Biochemist: The target is a DUF1499 domain-containing protein from Chlorobiaceae: MDMLNDLFSGVTAMMRGLWPQLQEKPCLINGKLRFCPGSPNCVSSESGSPGEKVDPLEFTGSSADAWLRLKGLIVESGGVIEDEQPEFLWSTFTVPVFGFVDDVEFRLDRAANLIHVRSASRLGFSDLGVNRSRVDQLREAFGKVRKN

The starting antibody Fv is: VH: EVQLQESGPSLVKPSQTLSLTCSVTGDSVSSDIWSWIRKFPGNKLEYMGYINFEGITKYHPSLKSRISITRDTSKNQYYLQLNSVTTEDTATYYCASGFLEVWGAGTTVTVSS VL: DIVLTQSPATLSVTPGDSVSLSCRASQSVNNYLHWYQQKSHESPRLLIKYAKTLHSGIPSRFSGSGSGTDFTLSINSVETEDFGMYFCQQSNTAPITFGGGTKLEIK

Predicted complex (target, then binder):
Amino acid sequence: MDMLNDLFSGVTAMMRGLWPQLQEKPCLINGKLRFCPGSPNCVSSESGSPGEKVDPLEFTGSSADAWLRLKGLIVESGGVIEDEQPEFLWSTFTVPVFGFVDDVEFRLDRAANLIHVRSASRLGFSDLGVNRSRVDQLREAFGKVRKN
Amino acid sequence: EVQLQESGPSLVKPSQTLSLTCSVTGDSVSSDIWSWIRKFPGNKLEYMGYINFEGITKYHPSLKSRISITRDTSKNQYYLQLNSVTTEDTATYYCASGFLEVWGAGTTVTVSS
Amino acid sequence: DIVLTQSPATLSVTPGDSVSLSCRASQSVNNYLHWYQQKSHESPRLLIKYAKTLHSGIPSRFSGSGSGTDFTLSINSVETEDFGMYFCQQSNTAPITFGGGTKLEIK
Repeated sequence: MDMLNDLFSGVTAMMRGLWPQLQEKPCLINGKLRFCPGSPNCVSSESGSPGEKVDPLEFTGSSADAWLRLKGLIVESGGVIEDEQPEFLWSTFTVPVFGFVDDVEFRLDRAANLIHVRSASRLGFSDLGVNRSRVDQLREAFGKVRKN
Repeated sequence: EVQLQESGPSLVKPSQTLSLTCSVTGDSVSSDIWSWIRKFPGNKLEYMGYINFEGITKYHPSLKSRISITRDTSKNQYYLQLNSVTTEDTATYYCASGFLEVWGAGTTVTVSS
Repeated sequence: DIVLTQSPATLSVTPGDSVSLSCRASQSVNNYLHWYQQKSHESPRLLIKYAKTLHSGIPSRFSGSGSGTDFTLSINSVETEDFGMYFCQQSNTAPITFGGGTKLEIK
């Protein structure tokens, strides 16, 4: 074990200590995206009150192609893919200017030809609707490619 | 319901420090982003900076050498300090919550001899 | 810094008229463009967020459109309480900046 690995581990641990940390990796709960907790900084296509509701991403044709297209779109939109499973994707987006990290999770619903989405800030305060705006923009961009 | 109210002097002499207080009700200072904005004569608005839930601040570059935003979570207040003021700092000063969703009533500060 | 240029500087209308106010950004701000109203002796009031989304409690006669560099605030059938200043604000790129404002006044 060289000194370089020890140095990087120490720096990584320090950086994680400066940022809000998740207690656990986001995952599916009973095969669905996590429930929004009622705060004004979470939106979901699968759960929550009317004020938390957004529409899912729709696709036609191959679900594998749609999933691949989504991953490309996330990266093009400035997101970072943090974890990927066959029907679940966890990404992060950084809010401009303020620098907050939002968690954006996706669930592929092959039977319904939908990609469900949850976009949430890690702390329980208002986000000025950035999570809703992000989902709306992603859905719009995702739909444009579908027409071609 | 979140409410904000500015308080402080209405008149400050050149070269002195302008100090303003924002009193917050209906939300905790430690759980949100809190901003200062000012409006000059002639209706020009300038975003001055913020303090976030971790106490991290970010300031307008033109003010960086003179500005300080701090908070006191026990009093549920946050503060603006602007050093070495000139007549060009005459403005109405606002505090605001979140990403400027809720604004205080504003307090007019005149910098004059 | 991103400069937001609002036009016209002053718009004189009669209640019942429909109007459009322009905000142009010196470079793309994507959809991180917000609109505020400020009446005399009042604080600014958020109207539209993220270019197009009506803020809670704002009358539906207000709407926003545009993306990137060109944005419009529209008021369908101006009411007497709508007279005052209107500002756009971008939060895409630090520092946060405001437009110079459009004054909506009674003809």

Where do they meet?

Structural biologist: Every structure and binding effect here is computed, not measured. Numbering is sequential along each chain; binder residues carry HC or LC, for heavy or light chain, and the rest are the target's. The site includes a hydrophobic stretch from Pro96 to Phe100, a loop from Phe125 to Gly129, and a helix bearing Val130, Ser133 and Gln137.

Biochemist: HC Ile33 rests against Phe98 and Phe100, while LC Ser91 grazes Pro96 and Val97. Does HC Ile33Leu/LC Ser91Thr improve binding, or is it a liability?

Structural biologist: Neither; it's predicted to be neutral. The variant has no reliable pose, so contacts can't explain that. We keep the starting design.

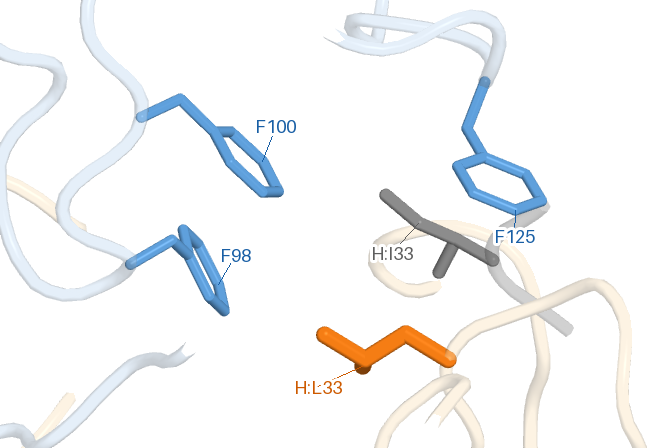
HC Ile33Leu near Phe98, Phe100 and Phe125, with the old side chain gray, the new one orange and target residues blue. Dashes in these pictures mark polar contacts in a single prediction; the discussion ignores those that don't recur across predictions.

Biochemist: HC Asp32 brushes Phe125 and Ser126. Is the interaction likely to be reinforced by HC Asp32Asn?

Structural biologist: Yes, likely reinforced, and this becomes the best design so far. The asparagine makes no lasting contact, so the reason is unclear; shedding a charge beside a phenylalanine may help.

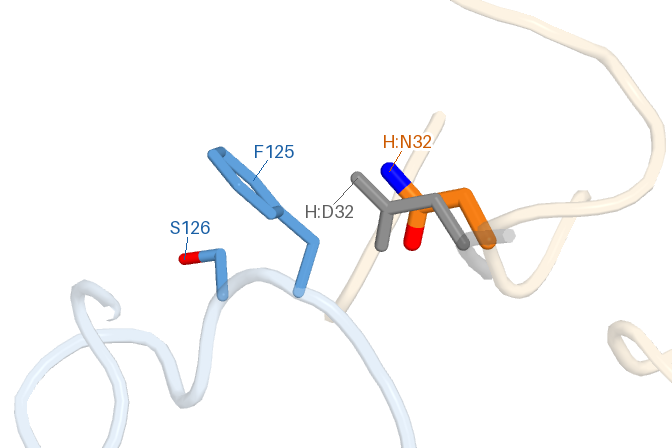
HC Asp32Asn with Phe125 and Ser126.

Biochemist: HC Phe53, in CDR-H2, lies against Phe100 and Leu123. Is HC Phe53Gly harmful or helpful?

Structural biologist: Neither, by prediction. Glycine loses those contacts and the pose shifts, suggesting the ring is dispensable. Phenylalanine stays for now.

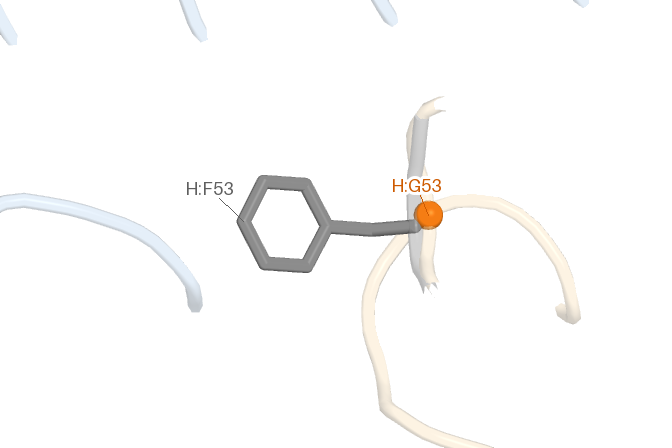
HC Phe53Gly, with the old binder laid onto the new pose and no target residue close enough to draw.

Biochemist: HC Glu54 skims Arg16 and Leu18, and HC Ile33 and LC Ser91 sit as before. What would you expect from HC Ile33Val/HC Glu54Leu/LC Ser91Glu?

Structural biologist: Expect weaker binding, so we drop it. The valine keeps both phenylalanines, the leucine only grazes Leu18, and LC Asn31 loses its hydrogen bond to Gln137. The new glutamate brings a charge near Pro96, Val97 and Phe98, a plausible cost, though it isn't isolated.

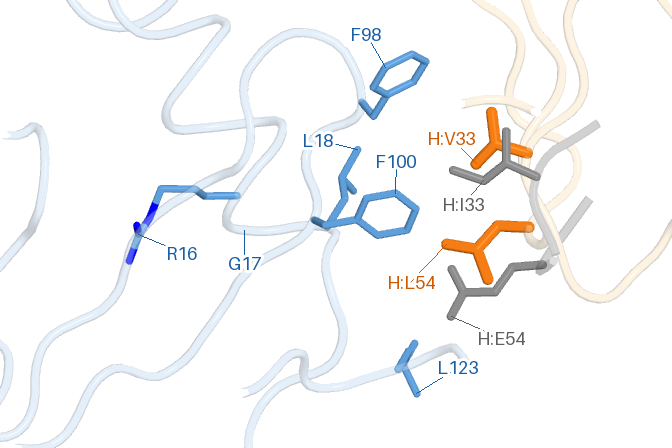
HC Glu54Leu and HC Ile33Val with Arg16, Gly17, Leu18, Phe98, Phe100 and Leu123.

Biochemist: HC Asn52 has no steady partner, and HC Lys58 hydrogen-bonds to the Val97 backbone. Is it correct that HC Asn52Met/HC Lys58Ser outperforms the best design so far?

Structural biologist: Correct; it's predicted to, and both mutations carry forward. The serine gives up the hydrogen bond, but the methionine reaches Trp19, and LC Ala94 meets Val11. Added hydrophobic packing may outweigh the lost bond, though neither mutation can take sole credit.

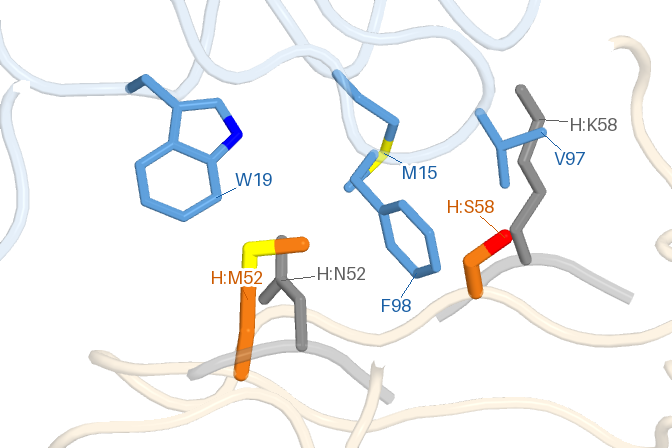
HC Asn52Met and HC Lys58Ser with Met15, Trp19, Val97 and Phe98.

Biochemist: HC Phe53 now contacts Trp19 and Leu123, LC Thr53 brushes Ser133, and LC Ser91 still grazes Pro96 and Val97. With HC Phe53Leu/LC Thr53Ile/LC Ser91Tyr, would binding suffer?

Structural biologist: Yes, predicted binding suffers badly, and we discard it. No dependable pose emerges. Tyrosine might be too bulky at LC 91, but any of the three could be responsible.

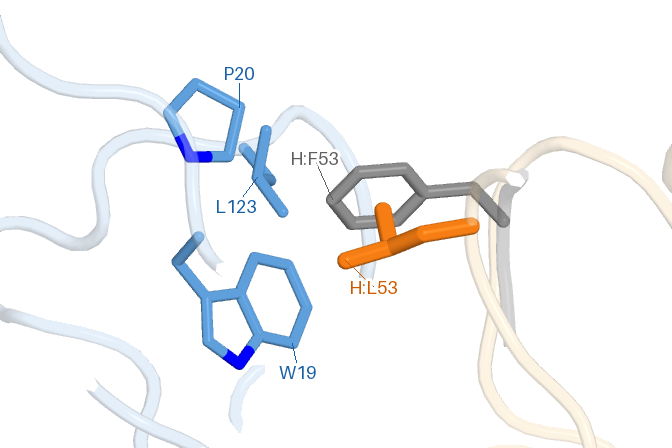
HC Phe53Leu, laid onto the earlier design's pose, with Trp19, Pro20 and Leu123.

Biochemist: LC Lys49, a framework residue, leans on Leu128. Does LC Lys49Glu improve binding, or is it a liability?

Structural biologist: Neither; it's modelled as neutral, so lysine stays. The glutamate lets go of Leu128, as do HC Glu101 and LC Tyr50, which also loses Val130. Meanwhile HC Met52 gains Phe98, and HC Phe99 gains Val95 and Val130. The changes may simply cancel.

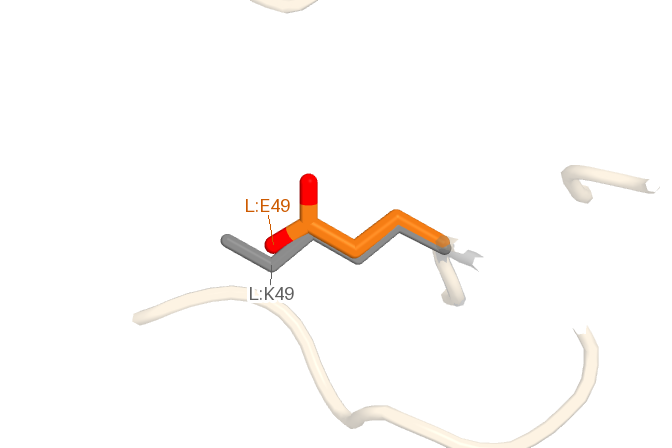
LC Lys49Glu, with the old binder laid onto the new pose and no target residue close enough to draw.

Biochemist: HC Met52 sits against Trp19, and LC Ser91 lightly touches Pro96 and Val97. Is the interaction likely to be reinforced by HC Met52Asn/LC Ser91Glu?

Structural biologist: No, likely undermined, and we set it aside. The Trp19 contact goes, along with HC Ile56 on Leu18 and LC Ala94 on Val11, although HC Tyr50 gains a hydrogen bond to the Val97 backbone. Lost packing could explain it, as could the glutamate's charge beside hydrophobic Val95 to Phe98.

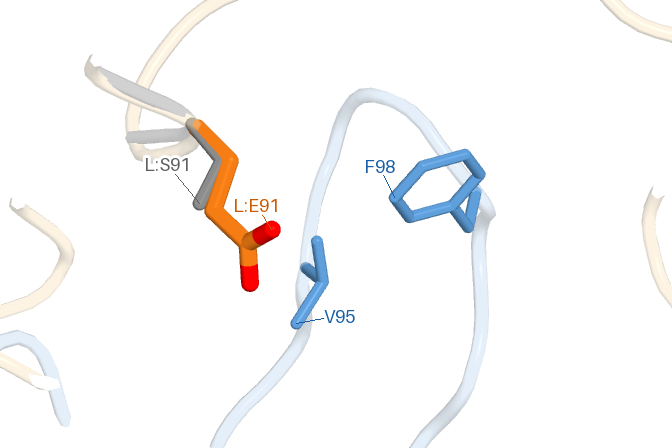
LC Ser91Glu, with the old binder laid onto the new pose, near Val95 and Phe98.

Biochemist: HC Tyr50 contacts Met15 and Phe98, and HC Phe53 contacts Trp19 and Leu123. HC Phe99, in CDR-H3, nestles among Phe98, Phe100, Asp127 and Leu128. Is HC Tyr50Arg/HC Phe53Trp/HC Phe99Trp harmful or helpful?

Structural biologist: Very harmful, by prediction, so none is kept. There's no trustworthy pose to inspect. A charge against hydrophobic residues and crowding by larger rings are both possible causes.

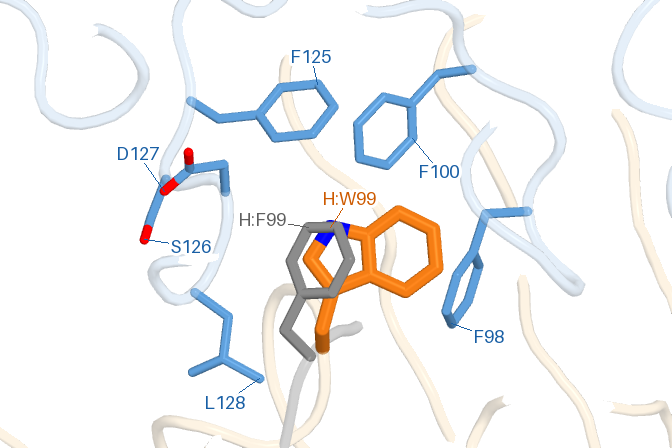
HC Phe99Trp, laid onto the earlier design's pose, with Phe98, Phe100 and Phe125 through Leu128.

Biochemist: LC Tyr50, in CDR-L2, hydrogen-bonds to the Asp127 backbone and covers Leu128, Gly129, Val130 and Ser133. What would you expect from LC Tyr50Met?

Structural biologist: Expect stronger binding, probably; it's now the best design so far. Methionine keeps Gly129, Val130 and Ser133, while LC His34 picks up Leu128 and LC Asn30 hydrogen-bonds to Gln137. The Asp127 bond, LC Lys52's salt bridge with Glu140 and LC Ala94's contact with Val11 are lost. A slimmer, flexible side chain may let its neighbors settle better.

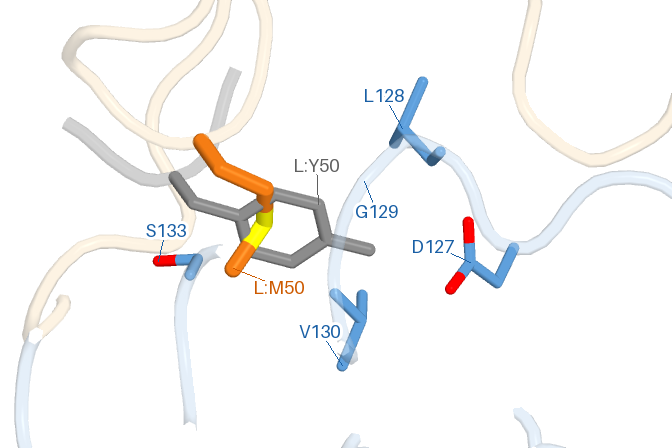
LC Tyr50Met with Asp127, Leu128, Gly129, Val130 and Ser133.

Biochemist: HC Phe53 still meets Trp19 and Leu123, HC Glu54 has no stable contact, and HC Phe99 touches Phe98, Phe100 and Ser126 through Leu128. Is it correct that HC Phe53Pro/HC Glu54Asn/HC Phe99Met outperforms the best design so far?

Structural biologist: Correct, as modelled, and all three carry forward. Proline keeps Trp19, asparagine hydrogen-bonds to the Leu18 backbone, and methionine retains all the phenylalanine's partners except Ser126. HC Ile33 gains Trp19, LC Tyr32 gains Val130 and LC Ala94 regains Val11, while HC Ile56 loses Met15. CDR-H2 may fit more snugly, but the contributions can't be separated.

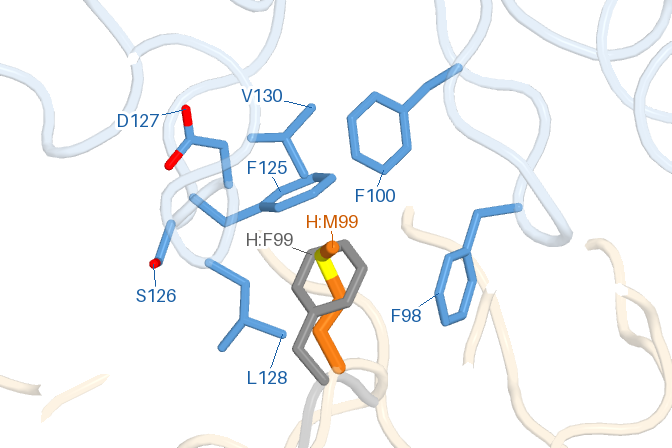
HC Phe99Met with Phe98, Phe100, Phe125 through Leu128, and Val130.

Biochemist: HC Gly98 makes no consistent contact. With HC Gly98Asn, would binding suffer?

Structural biologist: Yes, it's predicted to suffer, so glycine stays. Asparagine adds packing against Phe125 and Ser126 and a hydrogen bond to the Ser126 backbone, so contacts don't explain the loss. Perhaps CDR-H3 needs glycine's backbone freedom.

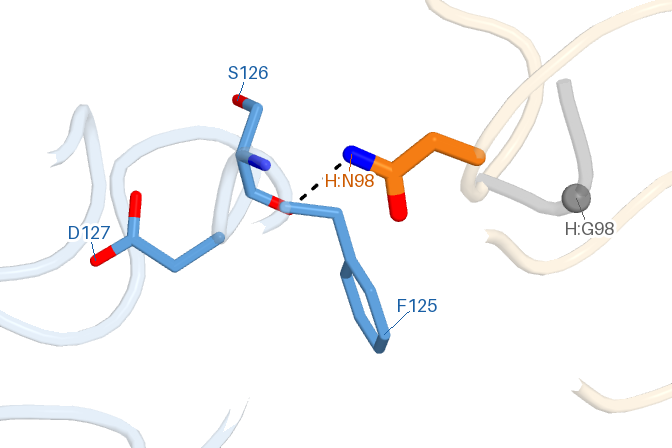
HC Gly98Asn with Phe125, Ser126 and Asp127.

Biochemist: HC Met99 lies among Phe98, Phe100, Asp127 and Leu128, LC Met50 covers Gly129, Val130 and Ser133, and LC Ser91 skims Pro96 and Val97. Does HC Met99His/LC Met50Tyr/LC Ser91Gly improve binding, or is it a liability?

Structural biologist: It's a large predicted liability, and we drop it. Histidine loses Asp127, tyrosine recovers its old contacts, and glycine touches as lightly as serine. Elsewhere, HC Glu101's hydrogen bond to Ser126 is among the losses. Tyrosine already fared worse than methionine at LC 50, and a polar histidine may suit the hydrophobic pocket poorly.

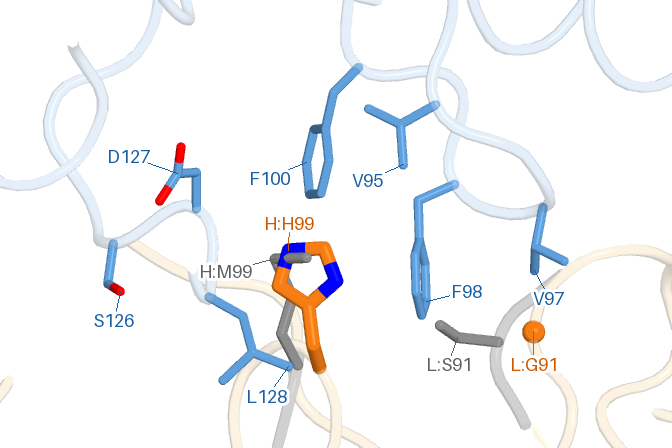
HC Met99His and LC Ser91Gly with Val95, Val97, Phe98, Phe100 and Ser126 through Leu128.

Biochemist: HC Tyr50 rests on Met15 and Phe98, and HC Ile56 on Leu18. Is the interaction likely to be reinforced by HC Tyr50Trp/HC Ile56Ala?

Structural biologist: Yes, likely reinforced, giving a new best design so far. Tryptophan keeps both partners and adds Trp19, while alanine only grazes Leu18. The broader ring may bridge these hydrophobic residues, with alanine perhaps making room, but they're only seen together.

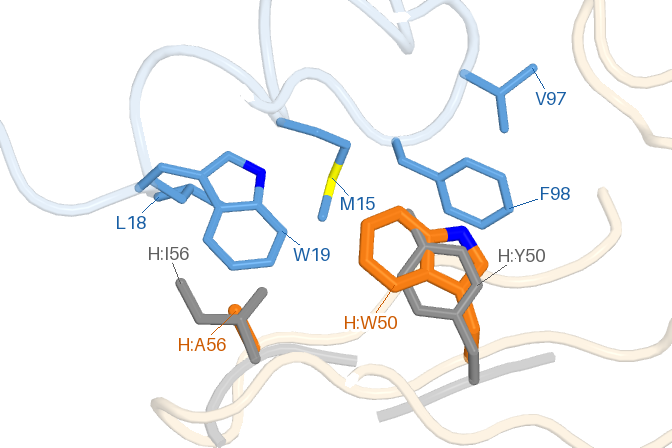
HC Tyr50Trp and HC Ile56Ala with Met15, Leu18, Trp19, Val97 and Phe98.

Biochemist: HC Met99 keeps its place among Phe98, Phe100, Asp127 and Leu128, and LC Tyr32 lies against Pro96. Is HC Met99Asp/LC Tyr32Arg harmful or helpful?

Structural biologist: Severely harmful, by prediction, with no credible pose, so it's discarded. Both put charges at largely nonpolar contacts, and the aspartate might also repel Asp127.

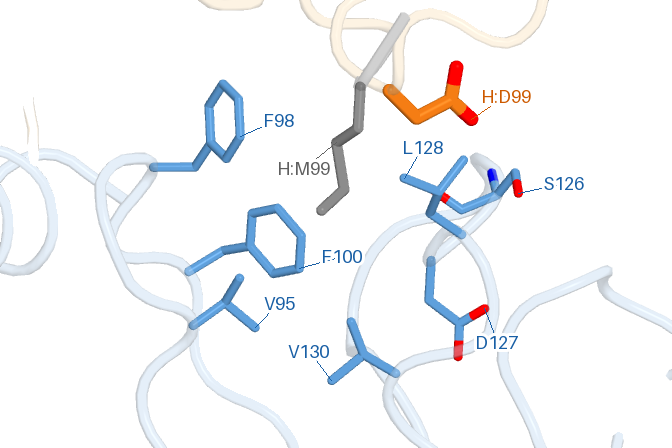
HC Met99Asp, laid onto the earlier design's pose, with Val95, Phe98, Phe100, Ser126 through Leu128, and Val130.

Biochemist: Which design comes out best overall?

Structural biologist: The one carrying HC Asp32Asn/Tyr50Trp/Asn52Met/Phe53Pro/Glu54Asn/Ile56Ala/Lys58Ser/Phe99Met and LC Tyr50Met. It's predicted to bind far better than the start, with a confidently modelled interface.

Its sequence is: VH: EVQLQESGPSLVKPSQTLSLTCSVTGDSVSSNIWSWIRKFPGNKLEYMGWIMPNGATSYHPSLKSRISITRDTSKNQYYLQLNSVTTEDTATYYCASGMLEVWGAGTTVTVSS VL: DIVLTQSPATLSVTPGDSVSLSCRASQSVNNYLHWYQQKSHESPRLLIKMAKTLHSGIPSRFSGSGSGTDFTLSINSVETEDFGMYFCQQSNTAPITFGGGTKLEIK

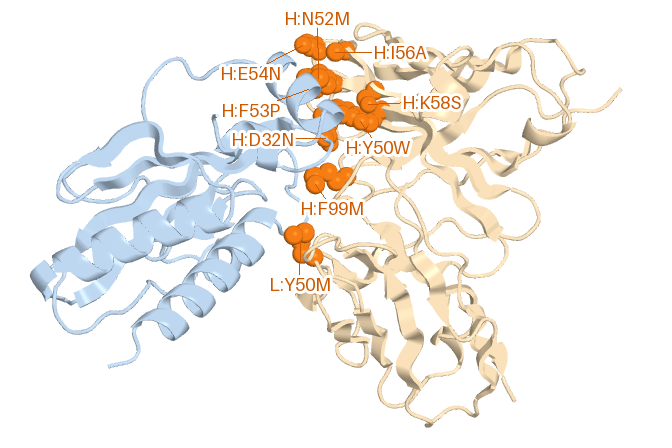
The whole final complex, with the target pale blue, the binder pale orange and side chains that differ from the start as orange spheres.

Biochemist: So what does this target want from a binder?

Structural biologist: The predictions favor broad hydrophobic packing. HC Ile33, Trp50, Met52 and Pro53 gather around Trp19, together also covering Met15, Leu18, Phe98 and Phe100. HC Met99 spans Phe98, Phe100 and Leu128, LC Ile96 holds Val97 and Phe98, and flexible LC Met50 suits Gly129 to Ser133 better than tyrosine. Polar groups supply hydrogen bonds around that core: HC Asn54 to the Leu18 backbone, HC Glu101 to Ser126, and LC Asn31 to Ser133 and Gln137.

They also favor asparagine over aspartate at HC 32, and keeping HC Gly98. Avoid charges at HC 50, HC 99, LC 32 and LC 91, and be wary of replacing LC Ser91 at all, though those warnings rest on combined mutations.